Substitutions in a Designed Minibinder for an XdhC Family Protein

The target is an XdhC family protein from a Chloroflexota bacterium; the chain shown may be one domain of it.

Target sequence: MKQIFQAITDALDKGETIAVLTVVQASGSTPRHLSSNMLVRADGTFVGSIGGGTMEWQAIQDARDAITTRQARLFEYNLVGKTPGTLGMCGGTEQVFIDVLAPDRG

Starting binder, the first parent sequence: QNLKKKRKLILEAQEILDNDIDESSFERFAKKILNDDDDDDDDELSSSLKSFTRKRLATAKQFSKQSSSSSTKKPIYKHFMQLMLVHLQKQQQQ

The predicted pose of the binder on its target:
Amino acid sequence: MKQIFQAITDALDKGETIAVLTVVQASGSTPRHLSSNMLVRADGTFVGSIGGGTMEWQAIQDARDAITTRQARLFEYNLVGKTPGTLGMCGGTEQVFIDVLAPDRG
Amino acid sequence: QNLKKKRKLILEAQEILDNDIDESSFERFAKKILNDDDDDDDDELSSSLKSFTRKRLATAKQFSKQSSSSSTKKPIYKHFMQLMLVHLQKQQQQ
């Protein structure tokens, strides 16, 4: 079992509501971003990665918001490389599915 | 009997993940869990699994109507099947 999925079950066992992020589309990127997972908690701590950088920080905040609303969301983020503006049209996009998992609420 | 049902479901979920998951295979698997009449004394495990399954199925249907690309749909269903498998494996640890 992947380490992130063990962290997911541990959080649910503690009665915690969490967000699980999955990259569901990645254009201009390597296939390694596709299907990447990240666990985000309400306090903004996380396990795993969906690509890093400013986009990841924004996705973490969007995940915290999703935990509050208890609603799954699908976001699209623009990937900006380390040299923004030179090849920005080739940097691509990622679509990240943010799922919200709550403990057993009966 | 409850352990045999969970083991069968785990094996089925793993097979679905190995064979190109799609909307119909996920929905069929989820409906199997929701329609299962389990008369074991371990009702909380069955109720928890059905509640988890119902929520994942509702979320999947929401995004199925909005998705215009098959390349986006498959990773979403894979996401749901992986979560289902993890949930089943967690309950088997007892």

Every structure, contact, gain, loss and neutral effect described below is a computational estimate, not a measurement, and whether any of these designs really binds is unknown.

1. What happens when two helix 4 residues of the binder change together, Phe80Asn and Lys90Pro? In the parent sequence, Phe80 packs against the target's Phe97, while Lys90 rests on the target's Thr9 and forms a salt bridge with its Asp13. Result: the pair is strongly disfavored by the calculation, and the parent sequence stays as it was. Neither new residue can be placed against the target with confidence. A likely reason is that asparagine gives up a large nonpolar surface and proline gives up the positive charge that answered Asp13, though the pair cannot show which loss matters more.

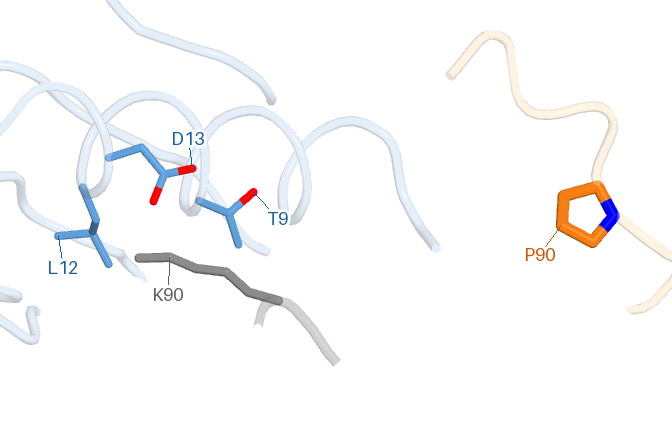
Close-up of Lys90Pro laid onto the parent sequence's pose, with the old side chain in gray, the new one in orange and target residues Thr9, Leu12 and Asp13 in blue. Only one of the repeated predictions is pictured each time, with dashes for its possible hydrogen bonds; only those that persist from model to model count as bonds in the text.

2. Can the binder carry Phe63Glu in helix 3 together with Lys90His in helix 4? Phe63 lies across the target's Ala72, Arg73, Leu74 and Phe97. Lys90 has the contacts described above, with Thr9 and Asp13. Result: the modelled interaction gets weaker, and the parent sequence is kept. Glu63 holds no lasting contact with the target, and His90 packs on Phe5 and Thr9 but no longer pairs with Asp13. Glutamate is charged and probably suits a largely nonpolar patch poorly, even with Arg73 nearby; the share owed to His90 is unresolved.

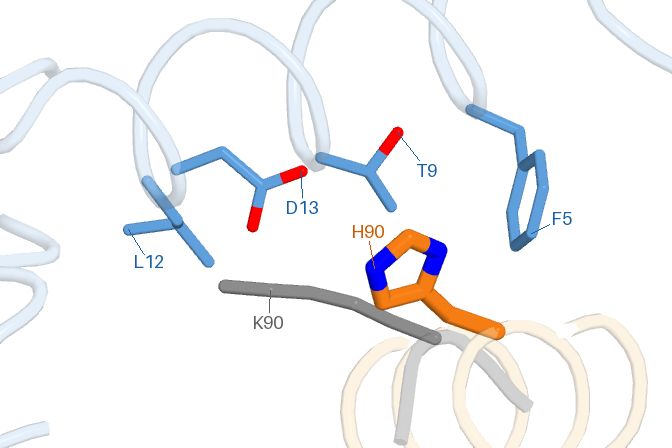
Close-up of Lys90His with target residues Phe5, Thr9, Leu12 and Asp13.

3. Does a negative charge matter at the binder's position 48, in helix 3? The substitution is Ser48Asp. Ser48 only grazes the target's Asp104, at the rim of the interface. Result: the calculation sees essentially no change, so the substitution is not carried forward. Asp48 now sits near Asp104, one negative charge facing another. That would normally be unfavorable, but the contact here is slight, which may be why no clear penalty appears.

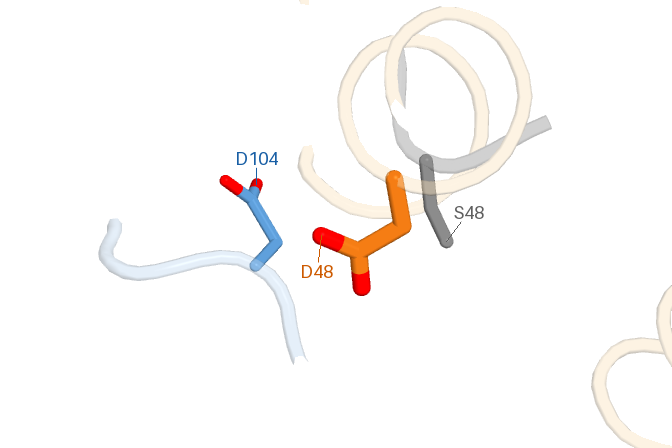
Close-up of Ser48Asp with target residue Asp104.

4. Would a different nonpolar side chain of the same size alter helix 4? The substitution is Ile76Leu, and Ile76 packs on the target's Val24. Result: this one is favored by the calculation, and Leu76 becomes part of the parent sequence. In the model, Leu76 packs on the target's Phe97 rather than on Val24. Isoleucine and leucine differ in shape, not in polarity or size, so the gain plausibly reflects a better fit against the aromatic ring of Phe97.

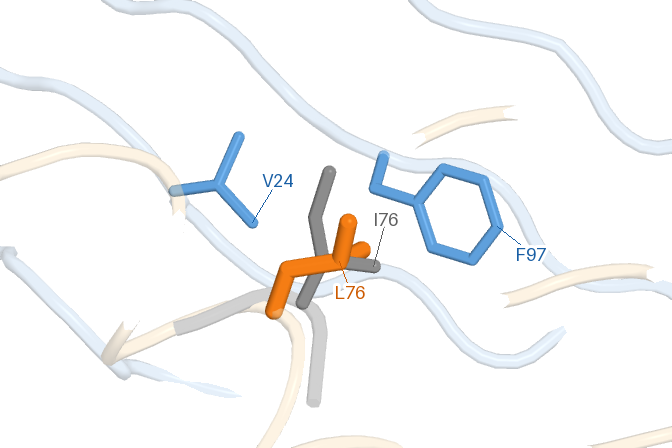
Close-up of Ile76Leu with target residues Val24 and Phe97.

5. Position 63 again, now alone: what does Phe63Lys do? Phe63, in helix 3 of the binder, still covers the target's Ala72, Arg73, Leu74 and Phe97. Result: the predicted interaction weakens greatly, and Phe63 remains in the parent sequence. Lys63 keeps only a faint touch on Phe97. Elsewhere the binder's Phe52 gains packing on the target's Leu101, which evidently does not make up the difference. Lysine offers a positive charge to a patch that is mostly nonpolar and already includes the positive Arg73, a probable mismatch on both counts.

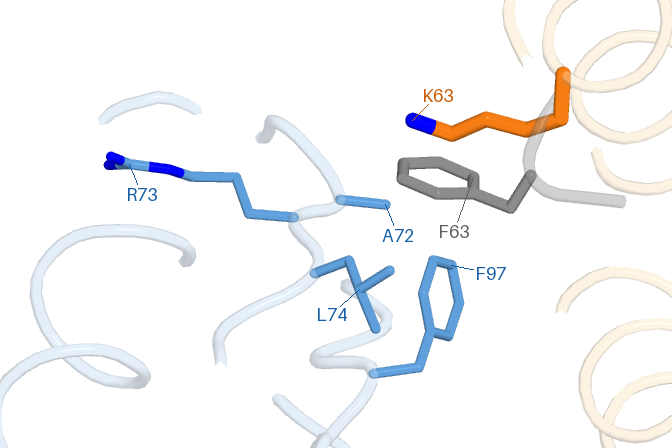
Close-up of Phe63Lys with target residues Ala72, Arg73, Leu74 and Phe97.

6. How does the binder respond to Ser51Arg in helix 3 combined with Leu83Met in helix 4? Ser51 has no steady contact with the target, and Leu83 packs on the target's Leu101. Result: the modelled interaction gets stronger, and both substitutions enter the parent sequence. Arg51 forms a salt bridge with the target's Asp104, although it also lies close to Arg105, which carries the same charge. Met83 packs on Val20 instead of Leu101. The new pairing of opposite charges is a reasonable source of the gain, but the two substitutions were not separated.

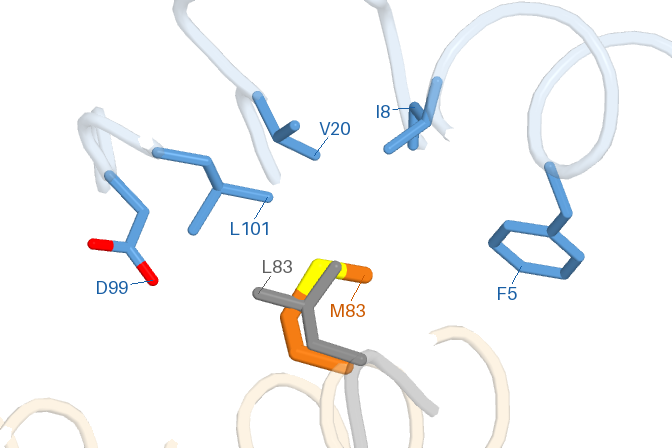
Close-up of Leu83Met with target residues Phe5, Ile8, Val20, Asp99 and Leu101.

7. What if His79Asn and Val86Arg are introduced together in helix 4? His79 is among the busiest residues of the binder: it packs on the target's Val20, Thr22, Phe97 and Asp99 and hydrogen-bonds to Thr22 and Asp99. Val86 packs on Phe5. Result: the calculation disfavors this candidate by a wide margin, and the parent sequence is unchanged. Asn79 keeps the hydrogen bond to Thr22 and leans on Phe5, but its link to Asp99 is gone. Arg86 reaches Phe5, Gln6 and Thr9. Several small contacts also shift elsewhere. The smaller asparagine probably cannot cover what histidine did, though Arg86 may contribute to the loss.

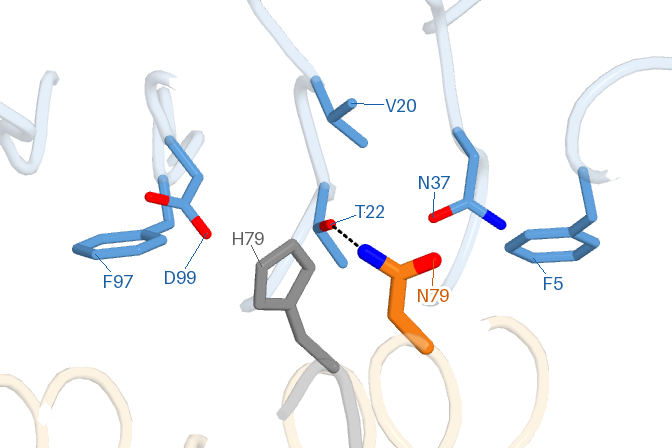
Close-up of His79Asn with target residues Phe5, Val20, Thr22, Asn37, Phe97 and Asp99.

8. Does the interface tolerate Glu44Met in helix 3 along with Leu76Ala in helix 4? Glu44 sits near the target's Asp104, a pairing of like charges. Leu76 now packs on both Val24 and Phe97. Result: the modelled interaction gets weaker, and the candidate is set aside. Met44 makes no lasting contact, so the like-charge approach disappears, while Ala76 just brushes Val24. The binder's Phe63 also loses its packing on Ala72 and Arg73. Alanine's small side chain likely leaves too little nonpolar surface, but the substitutions were tried only as a pair.

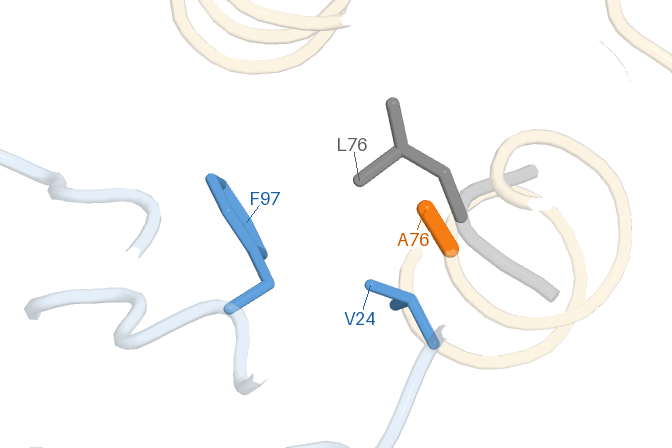
Close-up of Leu76Ala with target residues Val24 and Phe97.

9. What follows from Ser48Val in helix 3? In the current parent sequence, Ser48 hydrogen-bonds to the target's Asp104, more than the light touch it had at the start. Result: the substitution is disfavored by the calculation, and serine stays. Val48 packs on Asp104 but cannot hydrogen-bond through its side chain. Around it, Arg51 exchanges its salt bridge with Asp104 for a hydrogen bond to that residue's backbone, and Arg56 gains one to the backbone of Val100. A nonpolar side chain beside a charged aspartate is the simplest explanation for the loss.

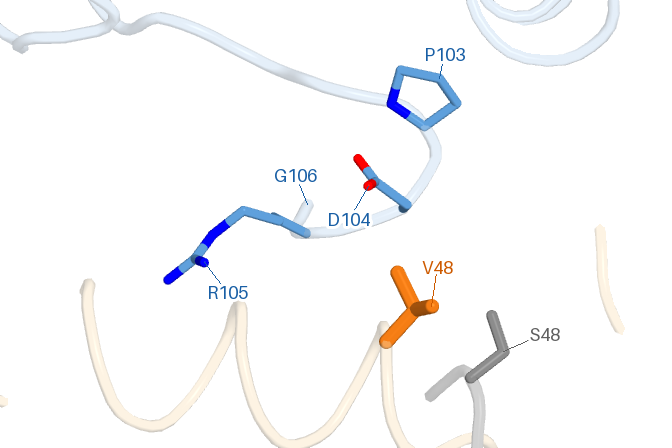
Close-up of Ser48Val with target residues Pro103, Asp104, Arg105 and Gly106.

10. And His79Asn by itself, with Val86 left in place? His79 packs on the target's Val20, Thr22, Phe97 and Asp99, with hydrogen bonds to Thr22 and Asp99. Result: a large predicted weakening, so the parent sequence keeps its histidine. Asn79 again holds Thr22 and packs on Phe5, without the contacts to Phe97 and Asp99. Small packing gains by the binder's Thr59, Thr72 and Pro75 do not offset this. The single substitution is therefore enough for a large loss, consistent with asparagine being smaller and lacking an aromatic ring.

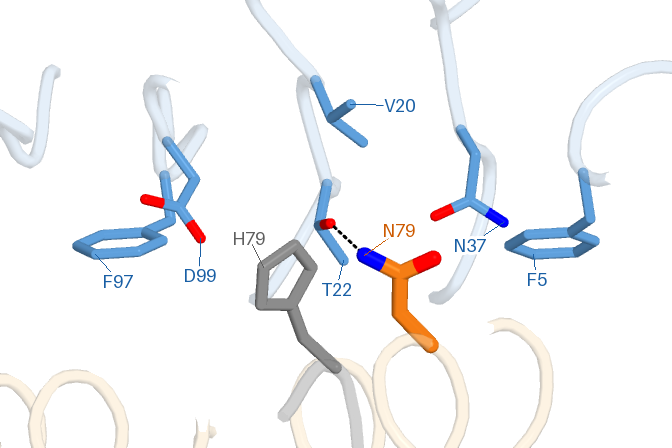
Close-up of His79Asn with target residues Phe5, Val20, Thr22, Asn37, Phe97 and Asp99.

11. Can a polar residue take the place of proline at position 75 in helix 4? The substitution is Pro75Asn; Pro75 packs on the target's Val24 and Leu34. Result: favored by the calculation, and Asn75 joins the parent sequence. Asn75 still packs on Val24, and its side chain adds a hydrogen bond to that residue's backbone. Nearby, the binder's Thr72 gains a hydrogen bond to Gln95. Packing of Leu34 by residue 75 and of Val20 by His79 is lost. The likely benefit is a polar side chain that can hydrogen-bond where proline's cannot.

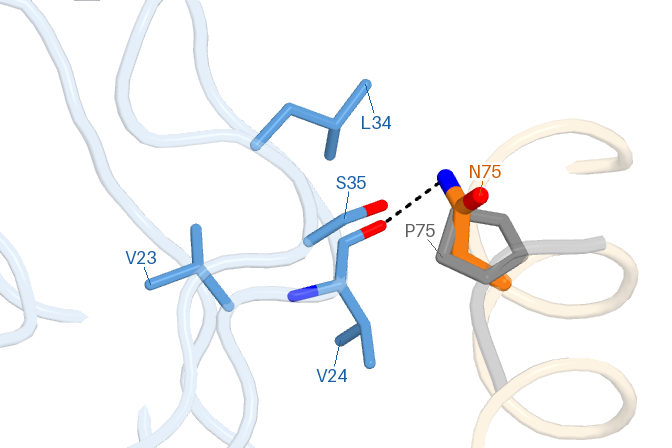
Close-up of Pro75Asn with target residues Val23, Val24, Leu34 and Ser35.

12. Does the tail end of helix 4 respond to Gln93Met? Gln93 skims the target's Met1 and Gln6 without settling on either. Result: no meaningful change is predicted, and the parent sequence keeps glutamine. Met93 makes no steady contact with the target. With so little contact to begin with, there was probably little to lose.

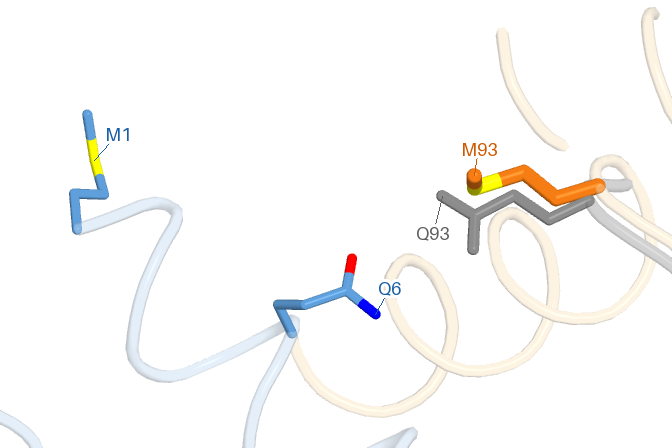
Close-up of Gln93Met with target residues Met1 and Gln6.

13. What does the pair Ile21Glu and Phe80Leu do? Ile21 lies in a loop of the binder, away from the target, whereas Phe80 in helix 4 packs on the target's Phe97. Result: the modelled interaction holds about level, and neither substitution is adopted. Glu21 also makes no contact. Leu80 leaves Phe97 and only brushes Asp99, and Leu76 lets go of Val24. In exchange, the binder's Thr59 packs on Phe97 and His79 on Val20. These gains may balance the losses, which would suggest that an aromatic ring at position 80 is not essential.

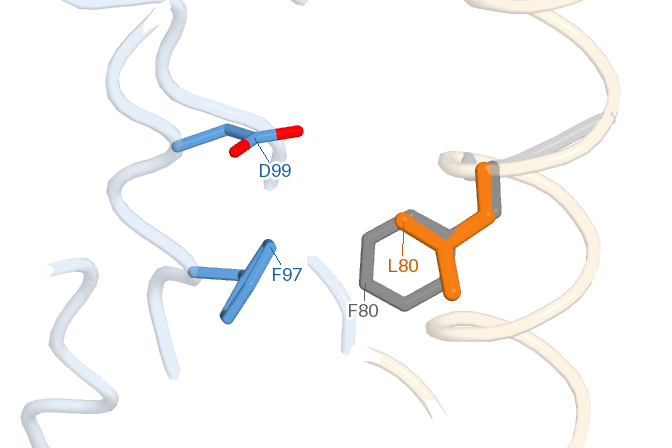
Close-up of Phe80Leu with target residues Phe97 and Asp99.

14. Is a larger, aromatic side chain useful at position 76 in helix 4? The substitution is Leu76Phe, and Leu76 packs on the target's Val24 and Phe97. Result: the calculation disfavors it, and leucine is retained. Phe76 keeps both contacts and adds Leu74, while Asn75 gains Leu34 and His79 gains Val20. Against that, the hydrogen bond from Thr72 to Gln95 disappears. The contacts alone do not account for the loss; the greater bulk of phenylalanine may fit less well here.

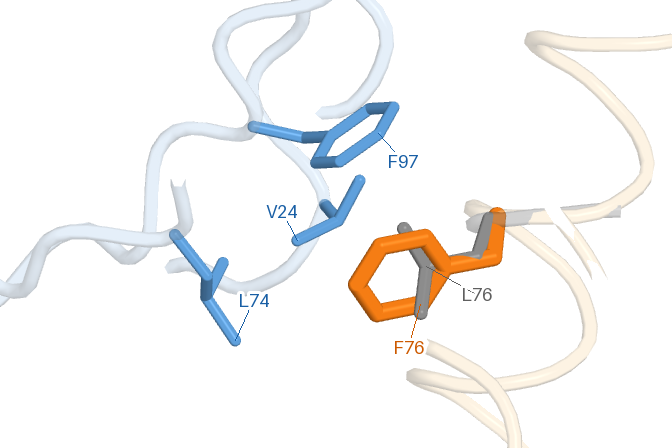
Close-up of Leu76Phe with target residues Val24, Leu74 and Phe97.

15. How do Glu44Tyr in helix 3 and Met83Asn in helix 4 fare together? Glu44 lies near the target's Asp104, like charge to like, and Met83 packs on Val20. Result: the predicted interaction becomes much weaker, and the parent sequence does not change. Tyr44 finds no steady contact, and Asn83 merely brushes Asp99. Trading a nonpolar side chain for a short polar one beside Val20 is a plausible cause, although Tyr44 cannot be excluded.

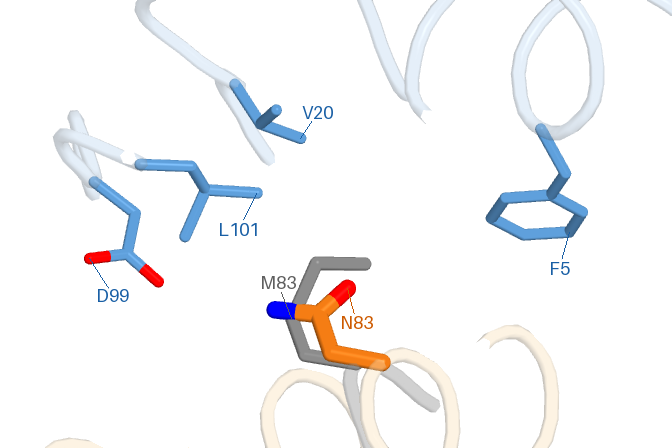
Close-up of Met83Asn with target residues Phe5, Val20, Asp99 and Leu101.

16. What becomes of the interface with Thr59Asn in helix 3 and Val86Leu in helix 4? Thr59 lightly touches the target's Ala72 and Phe97; Val86 packs on Phe5. Result: the modelled interaction gets stronger, and both substitutions are carried into the parent sequence. Leu86 packs on Ile8 as well as Phe5, while Asn59 stays a marginal neighbor of Ala72 and Asp99. Met83 now reaches Leu101, and Arg56 gains a hydrogen bond to the backbone of Val100. Arg51 swaps its salt bridge with Asp104 for a hydrogen bond to that residue's backbone. Leucine's larger nonpolar surface may help, but the pair is not resolved.

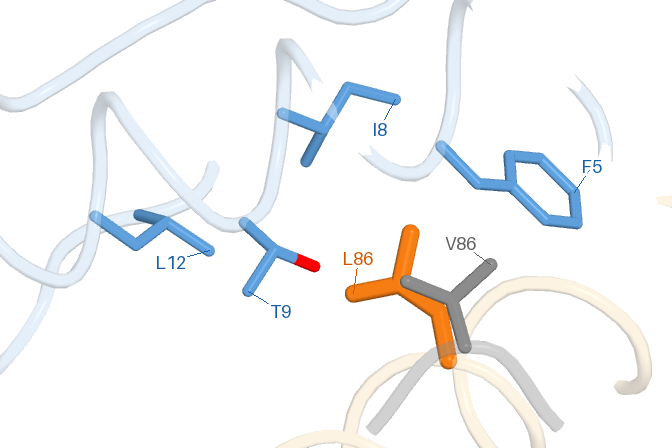
Close-up of Val86Leu with target residues Phe5, Ile8, Thr9 and Leu12.

17. Will Ser46Pro in helix 3 and Lys90Arg in helix 4 work as a pair? Ser46 has no steady contact with the target, and Lys90 packs on Thr9 and pairs with Asp13. Result: the candidate is disfavored by the calculation and goes no further. Pro46 still touches nothing. Arg90 preserves the salt bridge and the Thr9 contact and adds Leu12, so the contacts do not explain the loss. Proline tends to disturb helices, which may be part of the cause.

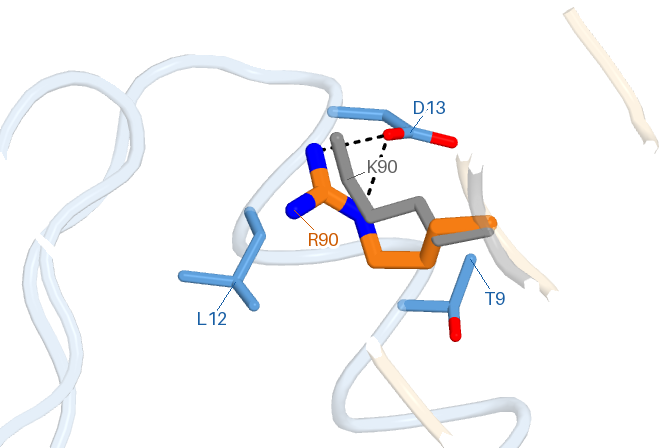
Close-up of Lys90Arg with target residues Thr9, Leu12 and Asp13.

18. What if Lys90Arg comes with Asp20Gly instead? Asp20 is in a binder loop with no steady contact to the target, and Lys90 has the same Thr9 and Asp13 contacts as before. Result: the prediction is practically unchanged, and the parent sequence stands. Gly20 makes no contact, while Arg90 again packs on Thr9 and Leu12 and bridges to Asp13. Arginine and lysine share a positive charge, so they may be nearly interchangeable here. That makes Pro46 the likelier source of the previous loss, without proving it.

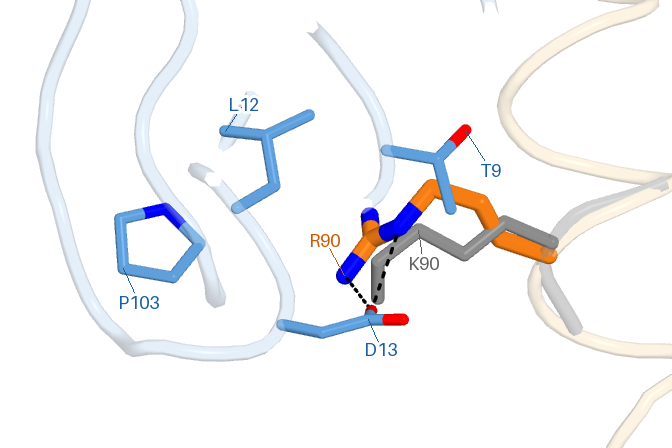
Close-up of Lys90Arg with target residues Thr9, Leu12, Asp13 and Pro103.

19. Can the binder accept Arg51Gln in helix 3 and Gln82Pro in helix 4? The side chain of Arg51 hydrogen-bonds to the backbone of the target's Asp104, and Gln82 lightly touches Phe5 and Asn37. Result: the modelled interaction gets far weaker, and the parent sequence is kept. Gln51 barely meets Arg105. Pro82 packs on Phe5, and His79, Met83 and Lys90 each pick up a packing contact, so the contacts explain little of the size of the loss. A proline within helix 4 may disturb it, but the loss of Arg51 could also contribute.

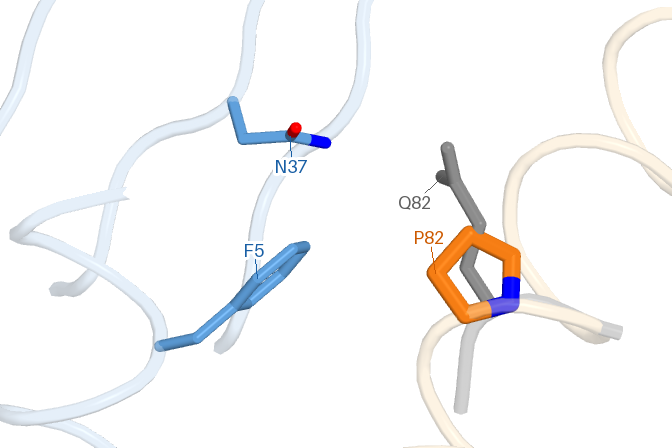
Close-up of Gln82Pro with target residues Phe5 and Asn37.

The overall best is the candidate from paragraph 16, which is predicted to be far better than the starting binder. It carries Ser51Arg, Thr59Asn, Pro75Asn, Ile76Leu, Leu83Met and Val86Leu.

Final binder: QNLKKKRKLILEAQEILDNDIDESSFERFAKKILNDDDDDDDDELSSSLKRFTRKRLANAKQFSKQSSSSSTKKNLYKHFMQMMLLHLQKQQQQ

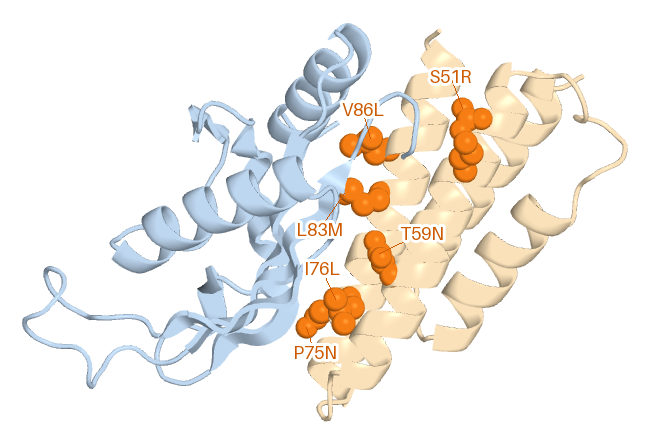
The whole final complex, with the target in pale blue, the binder in pale orange and the side chains that differ from the start shown as orange spheres.

What does this target want from a binder? The predictions favor a nonpolar core with polar and charged contacts placed around it. Phe63 covers Ala72, Arg73, Leu74 and Phe97 of the target and should stay nonpolar: lysine alone costs a great deal, and glutamate also appears in a weaker candidate. At position 76, leucine is preferred to both isoleucine and phenylalanine in single substitutions, and alanine fares poorly within a pair. Positions 83 and 86 seem to suit nonpolar side chains, methionine and leucine, against Val20, Leu101, Phe5 and Ile8, though every test there was paired. Position 80 may accept leucine as well as phenylalanine.

Among the polar positions, His79 is the clearest to keep, since asparagine alone brings a large predicted loss of its role at Thr22, Phe97 and Asp99. Asn75 is preferred to proline and bonds to the backbone of Val24. Position 90 calls for a positive charge facing Asp13, where lysine and arginine look similar. Arg51 probably helps near Asp104, but it was never tested alone. Ser48 is better left polar than made into valine. Arg56, Phe52 and Thr72 also make contacts in the final model, with Arg56 bridging to Asp99, but they were never varied.

The predictions advise against charge in the Phe63 patch and against small or polar replacements in the nonpolar core. Introducing proline into the helices also looks risky: each candidate that did so was weaker, though always alongside another substitution. Positions with little or no contact, such as 20, 21 and 93, offer little predicted gain.